# Mutating a minibinder against a Lentibacter acetyltransferase

A tryptophan on a short helix is the most distinctive residue of this site on a GNAT acetyltransferase domain-containing protein from Lentibacter. Beside it lies a largely nonpolar helical surface, bordered by arginines and an aspartate.

Target sequence: MSVAQAHIWHLPRLLGILWAGTRGQGPVARRRDEDARAMAKVILQGKVQLWRSEGRARAFLVRDGVRIHALYTSPDWRGQGGGAALVGRAQDQIGRLELYAAEHNSGARQFYLRHGFREVSRSHGAGNDEGIPDILMAWERPMG

Starting binder, 63 residues: MEEPAYRPVGPPERFDEAVLEDRLRRRGARIVFREPFFRIYRLDDDHYVVYDGDRARVYRLIR

Backbone model:
Amino acid sequence: MSVAQAHIWHLPRLLGILWAGTRGQGPVARRRDEDARAMAKVILQGKVQLWRSEGRARAFLVRDGVRIHALYTSPDWRGQGGGAALVGRAQDQIGRLELYAAEHNSGARQFYLRHGFREVSRSHGAGNDEGIPDILMAWERPMG
Amino acid sequence: MEEPAYRPVGPPERFDEAVLEDRLRRRGARIVFREPFFRIYRLDDDHYVVYDGDRARVYRLIR
């Protein structure tokens, strides 16, 4: 198992992971092109890390500076340490991290709490104009 | 400091889809990703073309 920077040839697999987690949202063709363009952009900018297990990418994390924008794991590989490995790598690379988790997503919130994040405030998520409450979560490297 | 994984090689340029695809195929490029309005081609180990349905740009992998 390993964490590595994603490259452009990973695009189809990473989109597969993403779409397995977001199935049934909006018009499919428009969403696919938009998702592909956005994913390619962040890959080209070096903002994507992937987690491999059994020779294939099974999860990925998108980060821009302190902000984690996405963490997705293939459904059959959830709970197997991919998220922990990806977040741990980010924690090694920078001294502060932030993210928004949906208020109702207790699994994600507990995951981040276990990894040293704290819940800071309720906020309206940038990608959710439909009123689903988000929680701003933050982590800072201990000073010792 | 954040470093890009790829560096653009020149500005984006407008291309008709069929003209671009013919040119790239004649140069031996391989398709990496295809959707109706978004395509990526591999020119060689380090160079990729990203086409958004209107403009194409070459990117070079930074090692």

All structures and binding effects here are computed, and none has been measured. Each candidate is made from, and compared with, the working design, meaning the best one so far.

## Candidate 1

Are E2G and Y6T bad news for binding?

Prediction: Yes, binding suffers badly. The binder's Tyr6 starts out against target Ile8 and Leu44, hydrogen-bonding to His7 and the Ile8 backbone, while its Glu2 only grazes the target. The mutant has no reliable bound structure. Threonine is probably too short to replace tyrosine, though the two mutations are not separated.

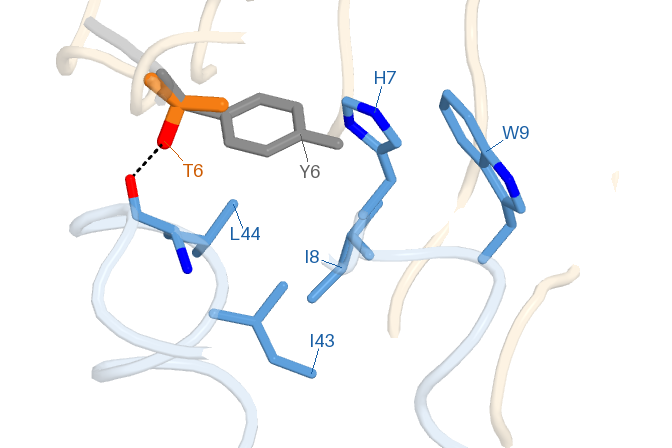
Y6T near target His7, Ile8 and Leu44, with the old side chain gray, the new one orange and target residues blue. Throughout, dashed lines are the polar contacts of just the one model drawn; the text goes by what most predictions agree on, which may be fewer bonds.

## Candidate 2

Do E2N and F33Y strengthen binding to the target?

Prediction: Yes, they strengthen it, and this becomes the working design. Where glutamate hardly touched, the binder's Asn2 hydrogen-bonds to the backbones of target Gly46 and Gly65 and rests against Lys47. Its Tyr33 keeps phenylalanine's contacts with target Leu11, Pro12, Leu15 and Ala36, and its Asp52 gains a backbone hydrogen bond to target Arg37. The new bonds may explain the gain, but neither mutation is tested alone.

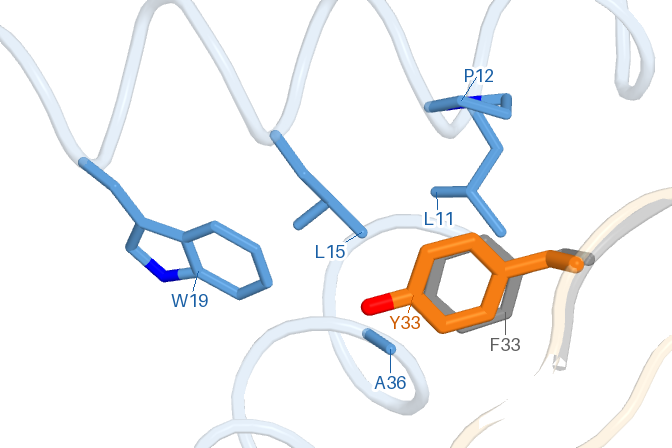
F33Y among target Leu11, Pro12, Leu15, Trp19 and Ala36.

## Candidate 3

Does binding survive D52Y intact?

Prediction: No, it weakens. The new tyrosine leans on target Arg37, but the backbone hydrogen bonds from binder positions 52 and 37 to that arginine both disappear. The bulky ring may disturb how these loops meet it.

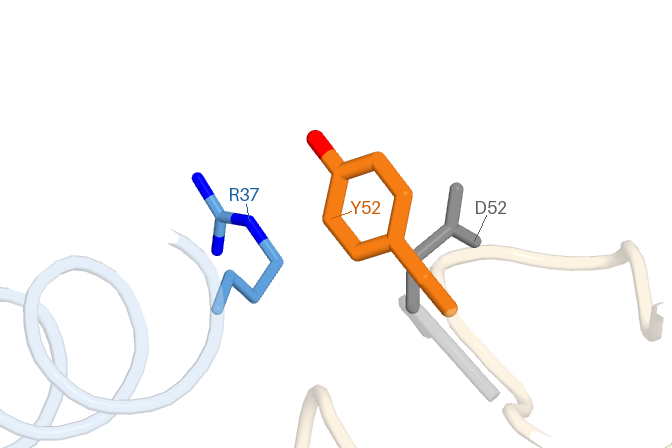
D52Y beside target Arg37.

## Candidate 4

Are Y6F, V32R and Y33R worth making?

Prediction: Probably not, as binding is expected to fall steeply. Phenylalanine lacks the hydrogen-bonding hydroxyl of binder Tyr6. The arginines put charge where binder Val32 skimmed target Trp9 and binder Tyr33 covered the nonpolar patch around Leu15. No convincing complex forms in the model, and any of the three could be responsible.

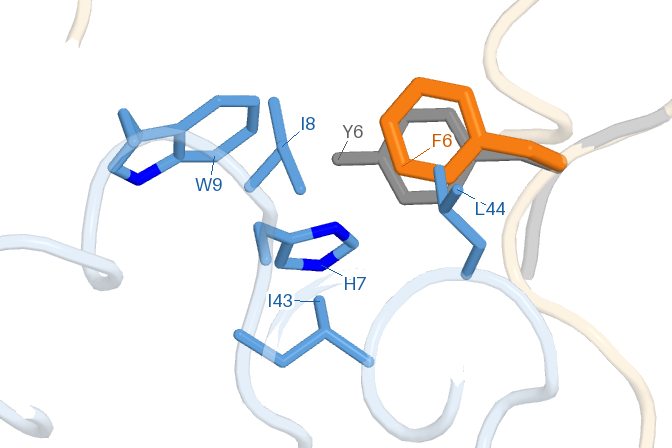
Y6F, overlaid on the earlier design's pose, near target His7, Ile8 and Leu44.

## Candidate 5

Do E3Q and Y6L spell trouble for binding?

Prediction: Yes, binding suffers greatly. Binder Glu3 has only glancing contacts, so suspicion falls on the loss of Tyr6. Leucine is nonpolar enough for target Ile8 and Leu44, but its side chain cannot hydrogen-bond to His7. The mutant's placement is uncertain.

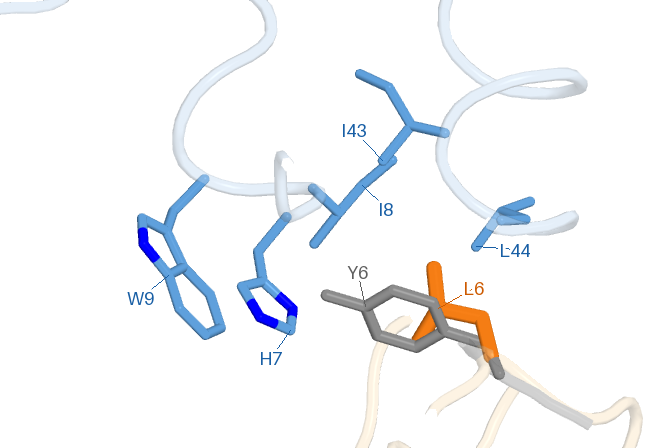
Y6L, overlaid on the earlier design's pose, near target His7, Ile8 and Leu44.

## Candidate 6

Do A5Q and Y33I tighten the binder's hold?

Prediction: No, binding gets weaker. Binder Ile33 still meets target Leu11 and Leu15 but misses Pro12 and Ala36, which the ring reached. The new glutamine touches the target's own Gln5, and binder Leu61 picks up target His7. However, binder positions 5 and 6 lose their backbone hydrogen bonds with target Leu44, and Asn2 loses its bond to target Gly65. These losses seem to outweigh the additions.

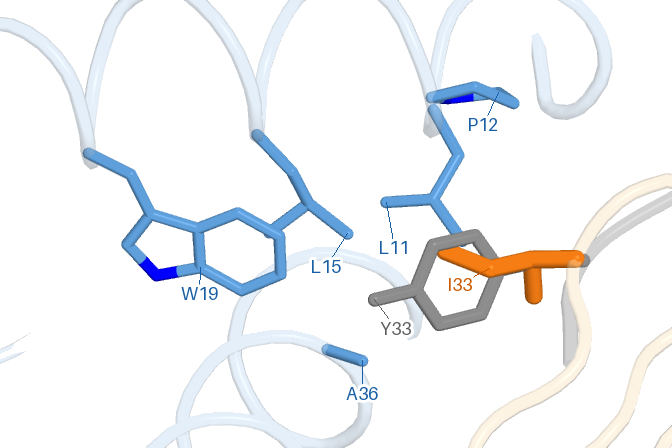
Y33I among target Leu11, Pro12, Leu15 and Ala36.

## Candidate 7

Does binding come through P4R, Y33W and F38E unharmed?

Prediction: No, it weakens sharply. Binder Phe38 lies against target Asp33, Ala36, Arg37 and Ala40, where glutamate would swap nonpolar cover for a charge near the aspartate. Tryptophan may also crowd the space that binder Tyr33 fills, and arginine may loosen the loop at the lightly touching Pro4. With no dependable bound structure, these remain guesses.

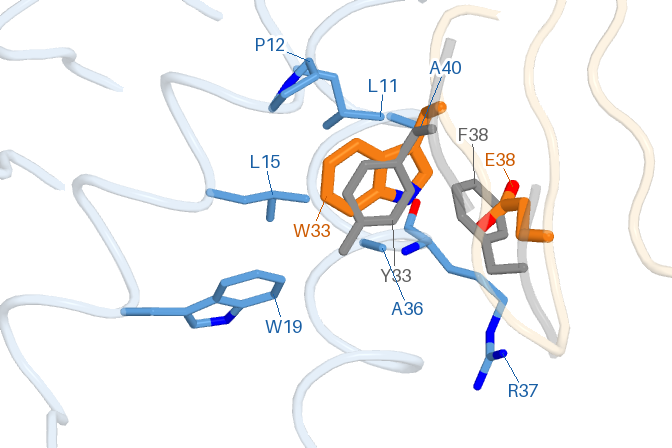
Y33W and F38E with target Leu11, Leu15, Ala36, Arg37 and Ala40.

## Candidate 8

Is L61A worth making?

Prediction: Probably not, since binding is expected to fall. Binder Leu61 rests against target Trp9, whereas alanine keeps no lasting contact. This single mutation suggests that the indole ring needs a nonpolar partner long enough to reach it.

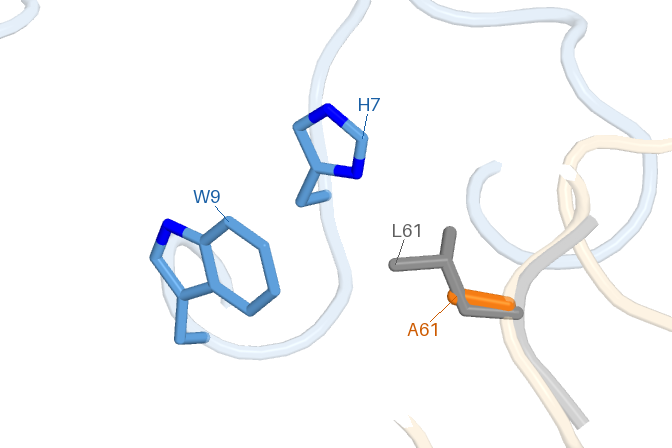
L61A beside target His7 and Trp9.

## Candidate 9

Are P4A, Y33F and F38Y bad news for binding?

Prediction: Yes, binding suffers. Binder positions 4 and 33 keep their contacts, and Tyr38 stays on target Ala36, Arg37 and Ala40 while leaving Asp33. Elsewhere, hydrogen bonds vanish from binder Asn2 to target Gly65 and from binder Asp52 to target Arg37. A small shift in the binder's seating may be the cause.

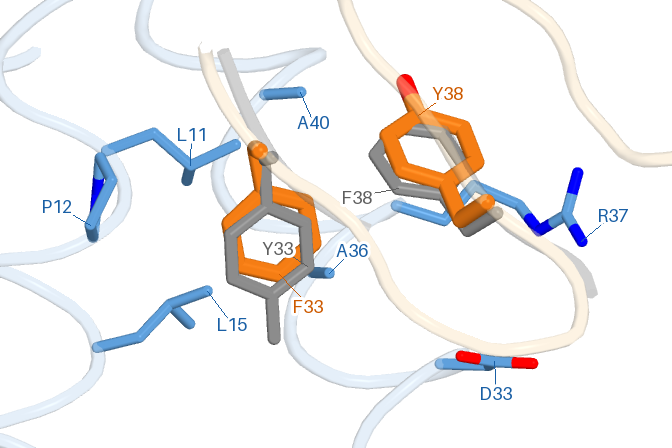
Y33F and F38Y with target Leu15, Asp33, Ala36, Arg37 and Ala40.

## Candidate 10

Does V32I strengthen binding?

Prediction: Yes, it does, and the mutation joins the working design. Valine only brushes target Ile8, Trp9 and Pro12, while isoleucine settles against Trp9. One extra carbon appears to close a gap beside the indole.

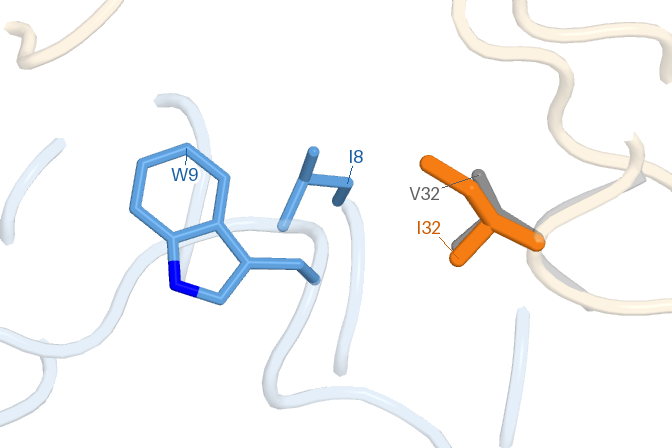
V32I beside target Ile8 and Trp9.

## Candidate 11

Does binding survive Y6F, F38L and D52S intact?

Prediction: No, it weakens severely. The binder loses the Tyr6 hydroxyl near target His7 and the Phe38 ring over target Ala36, Arg37 and Ala40, and it can no longer be placed reliably. Its Asp52 only skims Arg37 in the current working design, so the aromatic positions are the likelier causes.

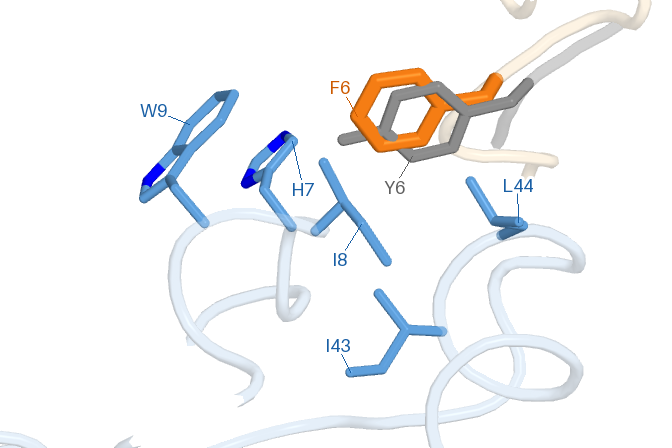
Y6F near target His7, Ile8 and Leu44.

## Candidate 12

Would Y6I alone be worth it?

Prediction: Probably not, as a large drop in binding is expected. Replacing binder Tyr6 is by itself enough to leave the complex ill defined. Branched isoleucine presumably cannot both lie along target Ile8 and Leu44 and make up for the hydrogen bonds to His7 and the Ile8 backbone.

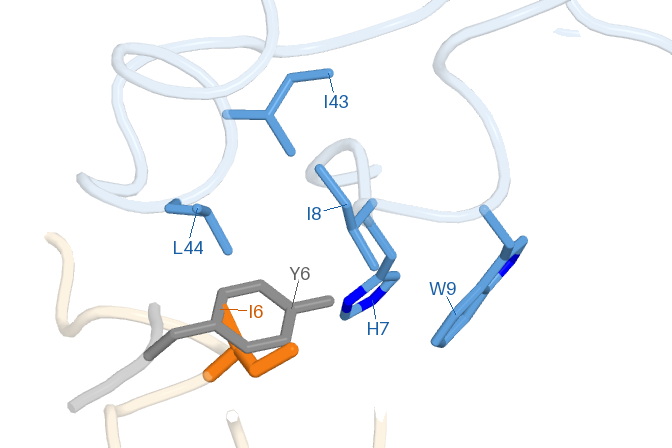
Y6I near target His7, Ile8 and Leu44.

## Candidate 13

Do E3T, Y6N and F38L hurt binding?

Prediction: Yes, heavily. Binder Glu3 is peripheral, but Tyr6 and Phe38 both lay rings on the target, and the mutant finds no clear seat. Asparagine can form hydrogen bonds, yet it probably falls short of tyrosine's partners, target His7 and Ile8.

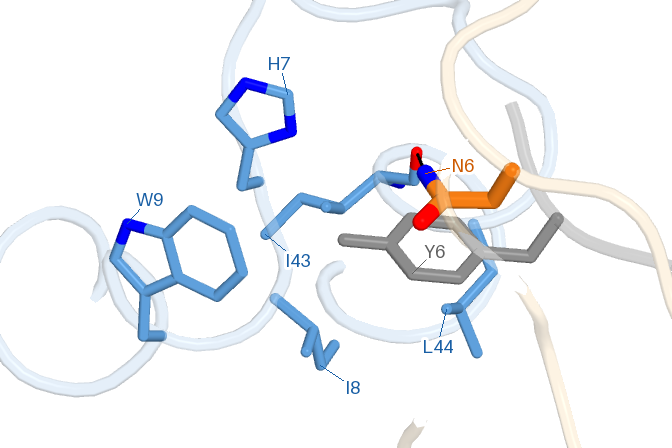
Y6N near target His7, Ile8 and Leu44.

## Candidate 14

Do N2S and L61A make binding stronger?

Prediction: No, it gets weaker. Binder Ser2 keeps the hydrogen bond to target Gly46 but loses Gly65 and Lys47, and Ala61 again lets go of target Trp9. Because L61A is unfavorable alone, serine's share is unclear.

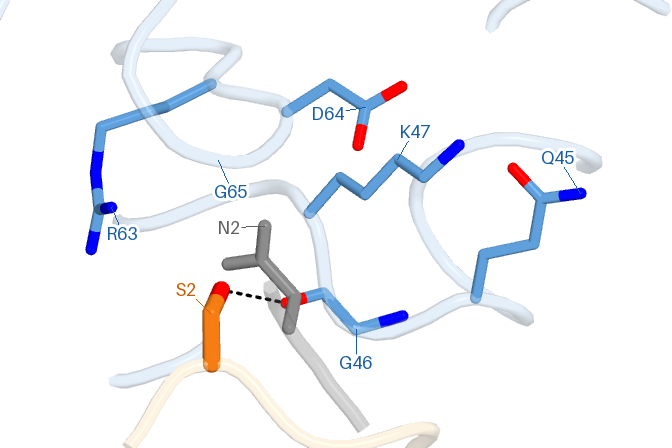
N2S near target Gly46, Lys47 and Gly65.

## Candidate 15

Does binding hold up under M1S and R57Q?

Prediction: Yes, and it improves, so both mutations are carried forward. Binder Met1 merely grazes target Gly65, and Ser1, Arg57 and Gln57 have no persistent target contact. Binder Asn2 even loses its hydrogen bond to target Gly46. The contacts do not explain this gain.

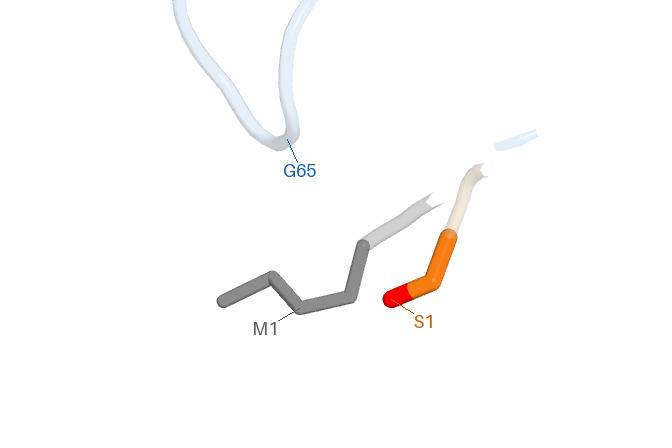
M1S near target Gly65.

## Candidate 16

Are I31V, F37G and I40V worth making?

Prediction: Probably, yes. A gain in binding is expected, and all three enter the working design. Binder Gly37 gives up the ring's contact with target Asp33 but keeps the backbone hydrogen bond to Arg37. Binder Val40 draws back from target Ile8 and Leu11, position 31 stays off the interface, and Ile32 renews its contact with target Trp9. Smaller side chains may let the sheet settle better, but none can be credited individually.

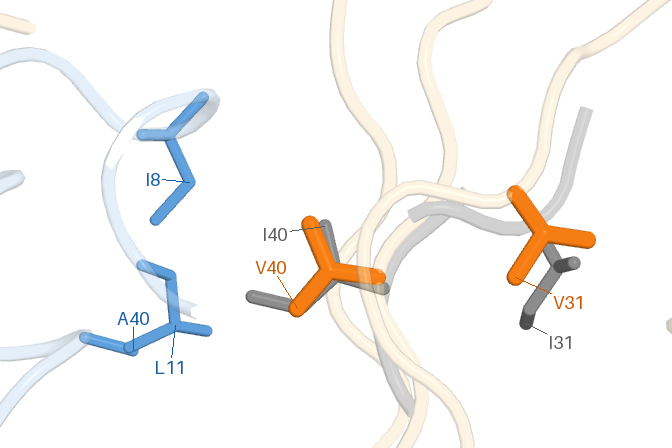
I40V and I31V with target Ile8, Leu11 and Ala40.

## Candidate 17

Are A5V and V40E bad news for binding?

Prediction: Yes, binding suffers badly. Binder Val40 sits just within reach of target Ile8 and Leu11, a nonpolar setting where glutamate would probably be costly to bury. Valine might also disturb the backbone pairing of binder Ala5 with target Leu44. No trustworthy complex emerges, and the causes cannot be separated.

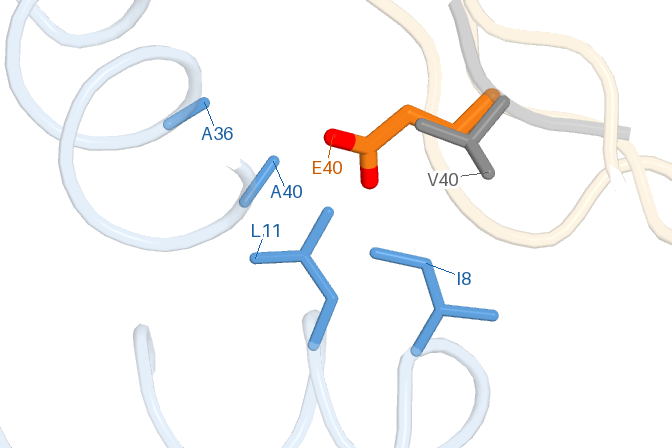
V40E, overlaid on the earlier design's pose, near target Ile8, Leu11, Ala36 and Ala40.

## What does this target want from a binder?

The best design is candidate 16, predicted to bind far better than the start, with a confidently modelled interface. It carries M1S, E2N, I31V, V32I, F33Y, F37G, I40V and R57Q.

Final sequence: SNEPAYRPVGPPERFDEAVLEDRLRRRGARVIYREPGFRVYRLDDDHYVVYDGDRAQVYRLIR

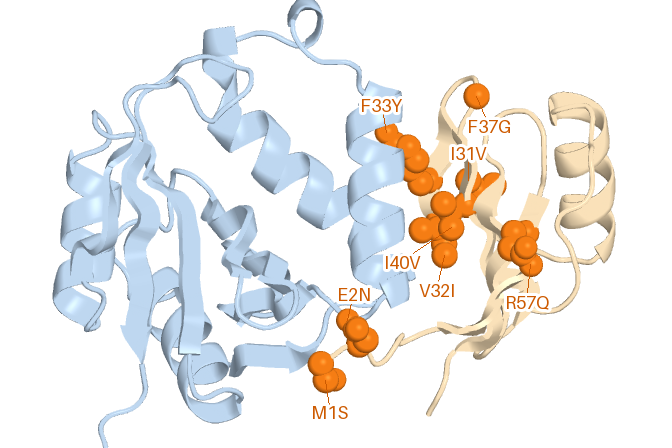
The final complex, with the target pale blue, the binder pale orange and side chains that differ from the start as orange spheres.

Above all, the predictions favor tyrosine at binder position 6, combining nonpolar contact with hydrogen bonds around target His7, Ile8 and Leu44. Every candidate lacking it fares far worse, although only Y6I is tested alone.

They also favor substantial nonpolar side chains around target Trp9, supplied by binder Ile32 and Leu61 alongside Tyr48, which is never varied. The binder's Tyr33 ring covers the target's Leu11, Pro12 and Leu15, and its Phe38 covers Ala36, Arg37 and Ala40. Backbone hydrogen bonds join binder positions 5 and 6 to target Leu44, and positions 37 and 52 to target Arg37. Glycine suffices at binder position 37.

On the binder, the predictions argue against shortening Leu61 to alanine or placing tyrosine at position 52. Less directly, since the evidence comes from combined mutations, they discourage charged side chains at positions 32, 33, 38 and 40, which face mostly nonpolar target surface.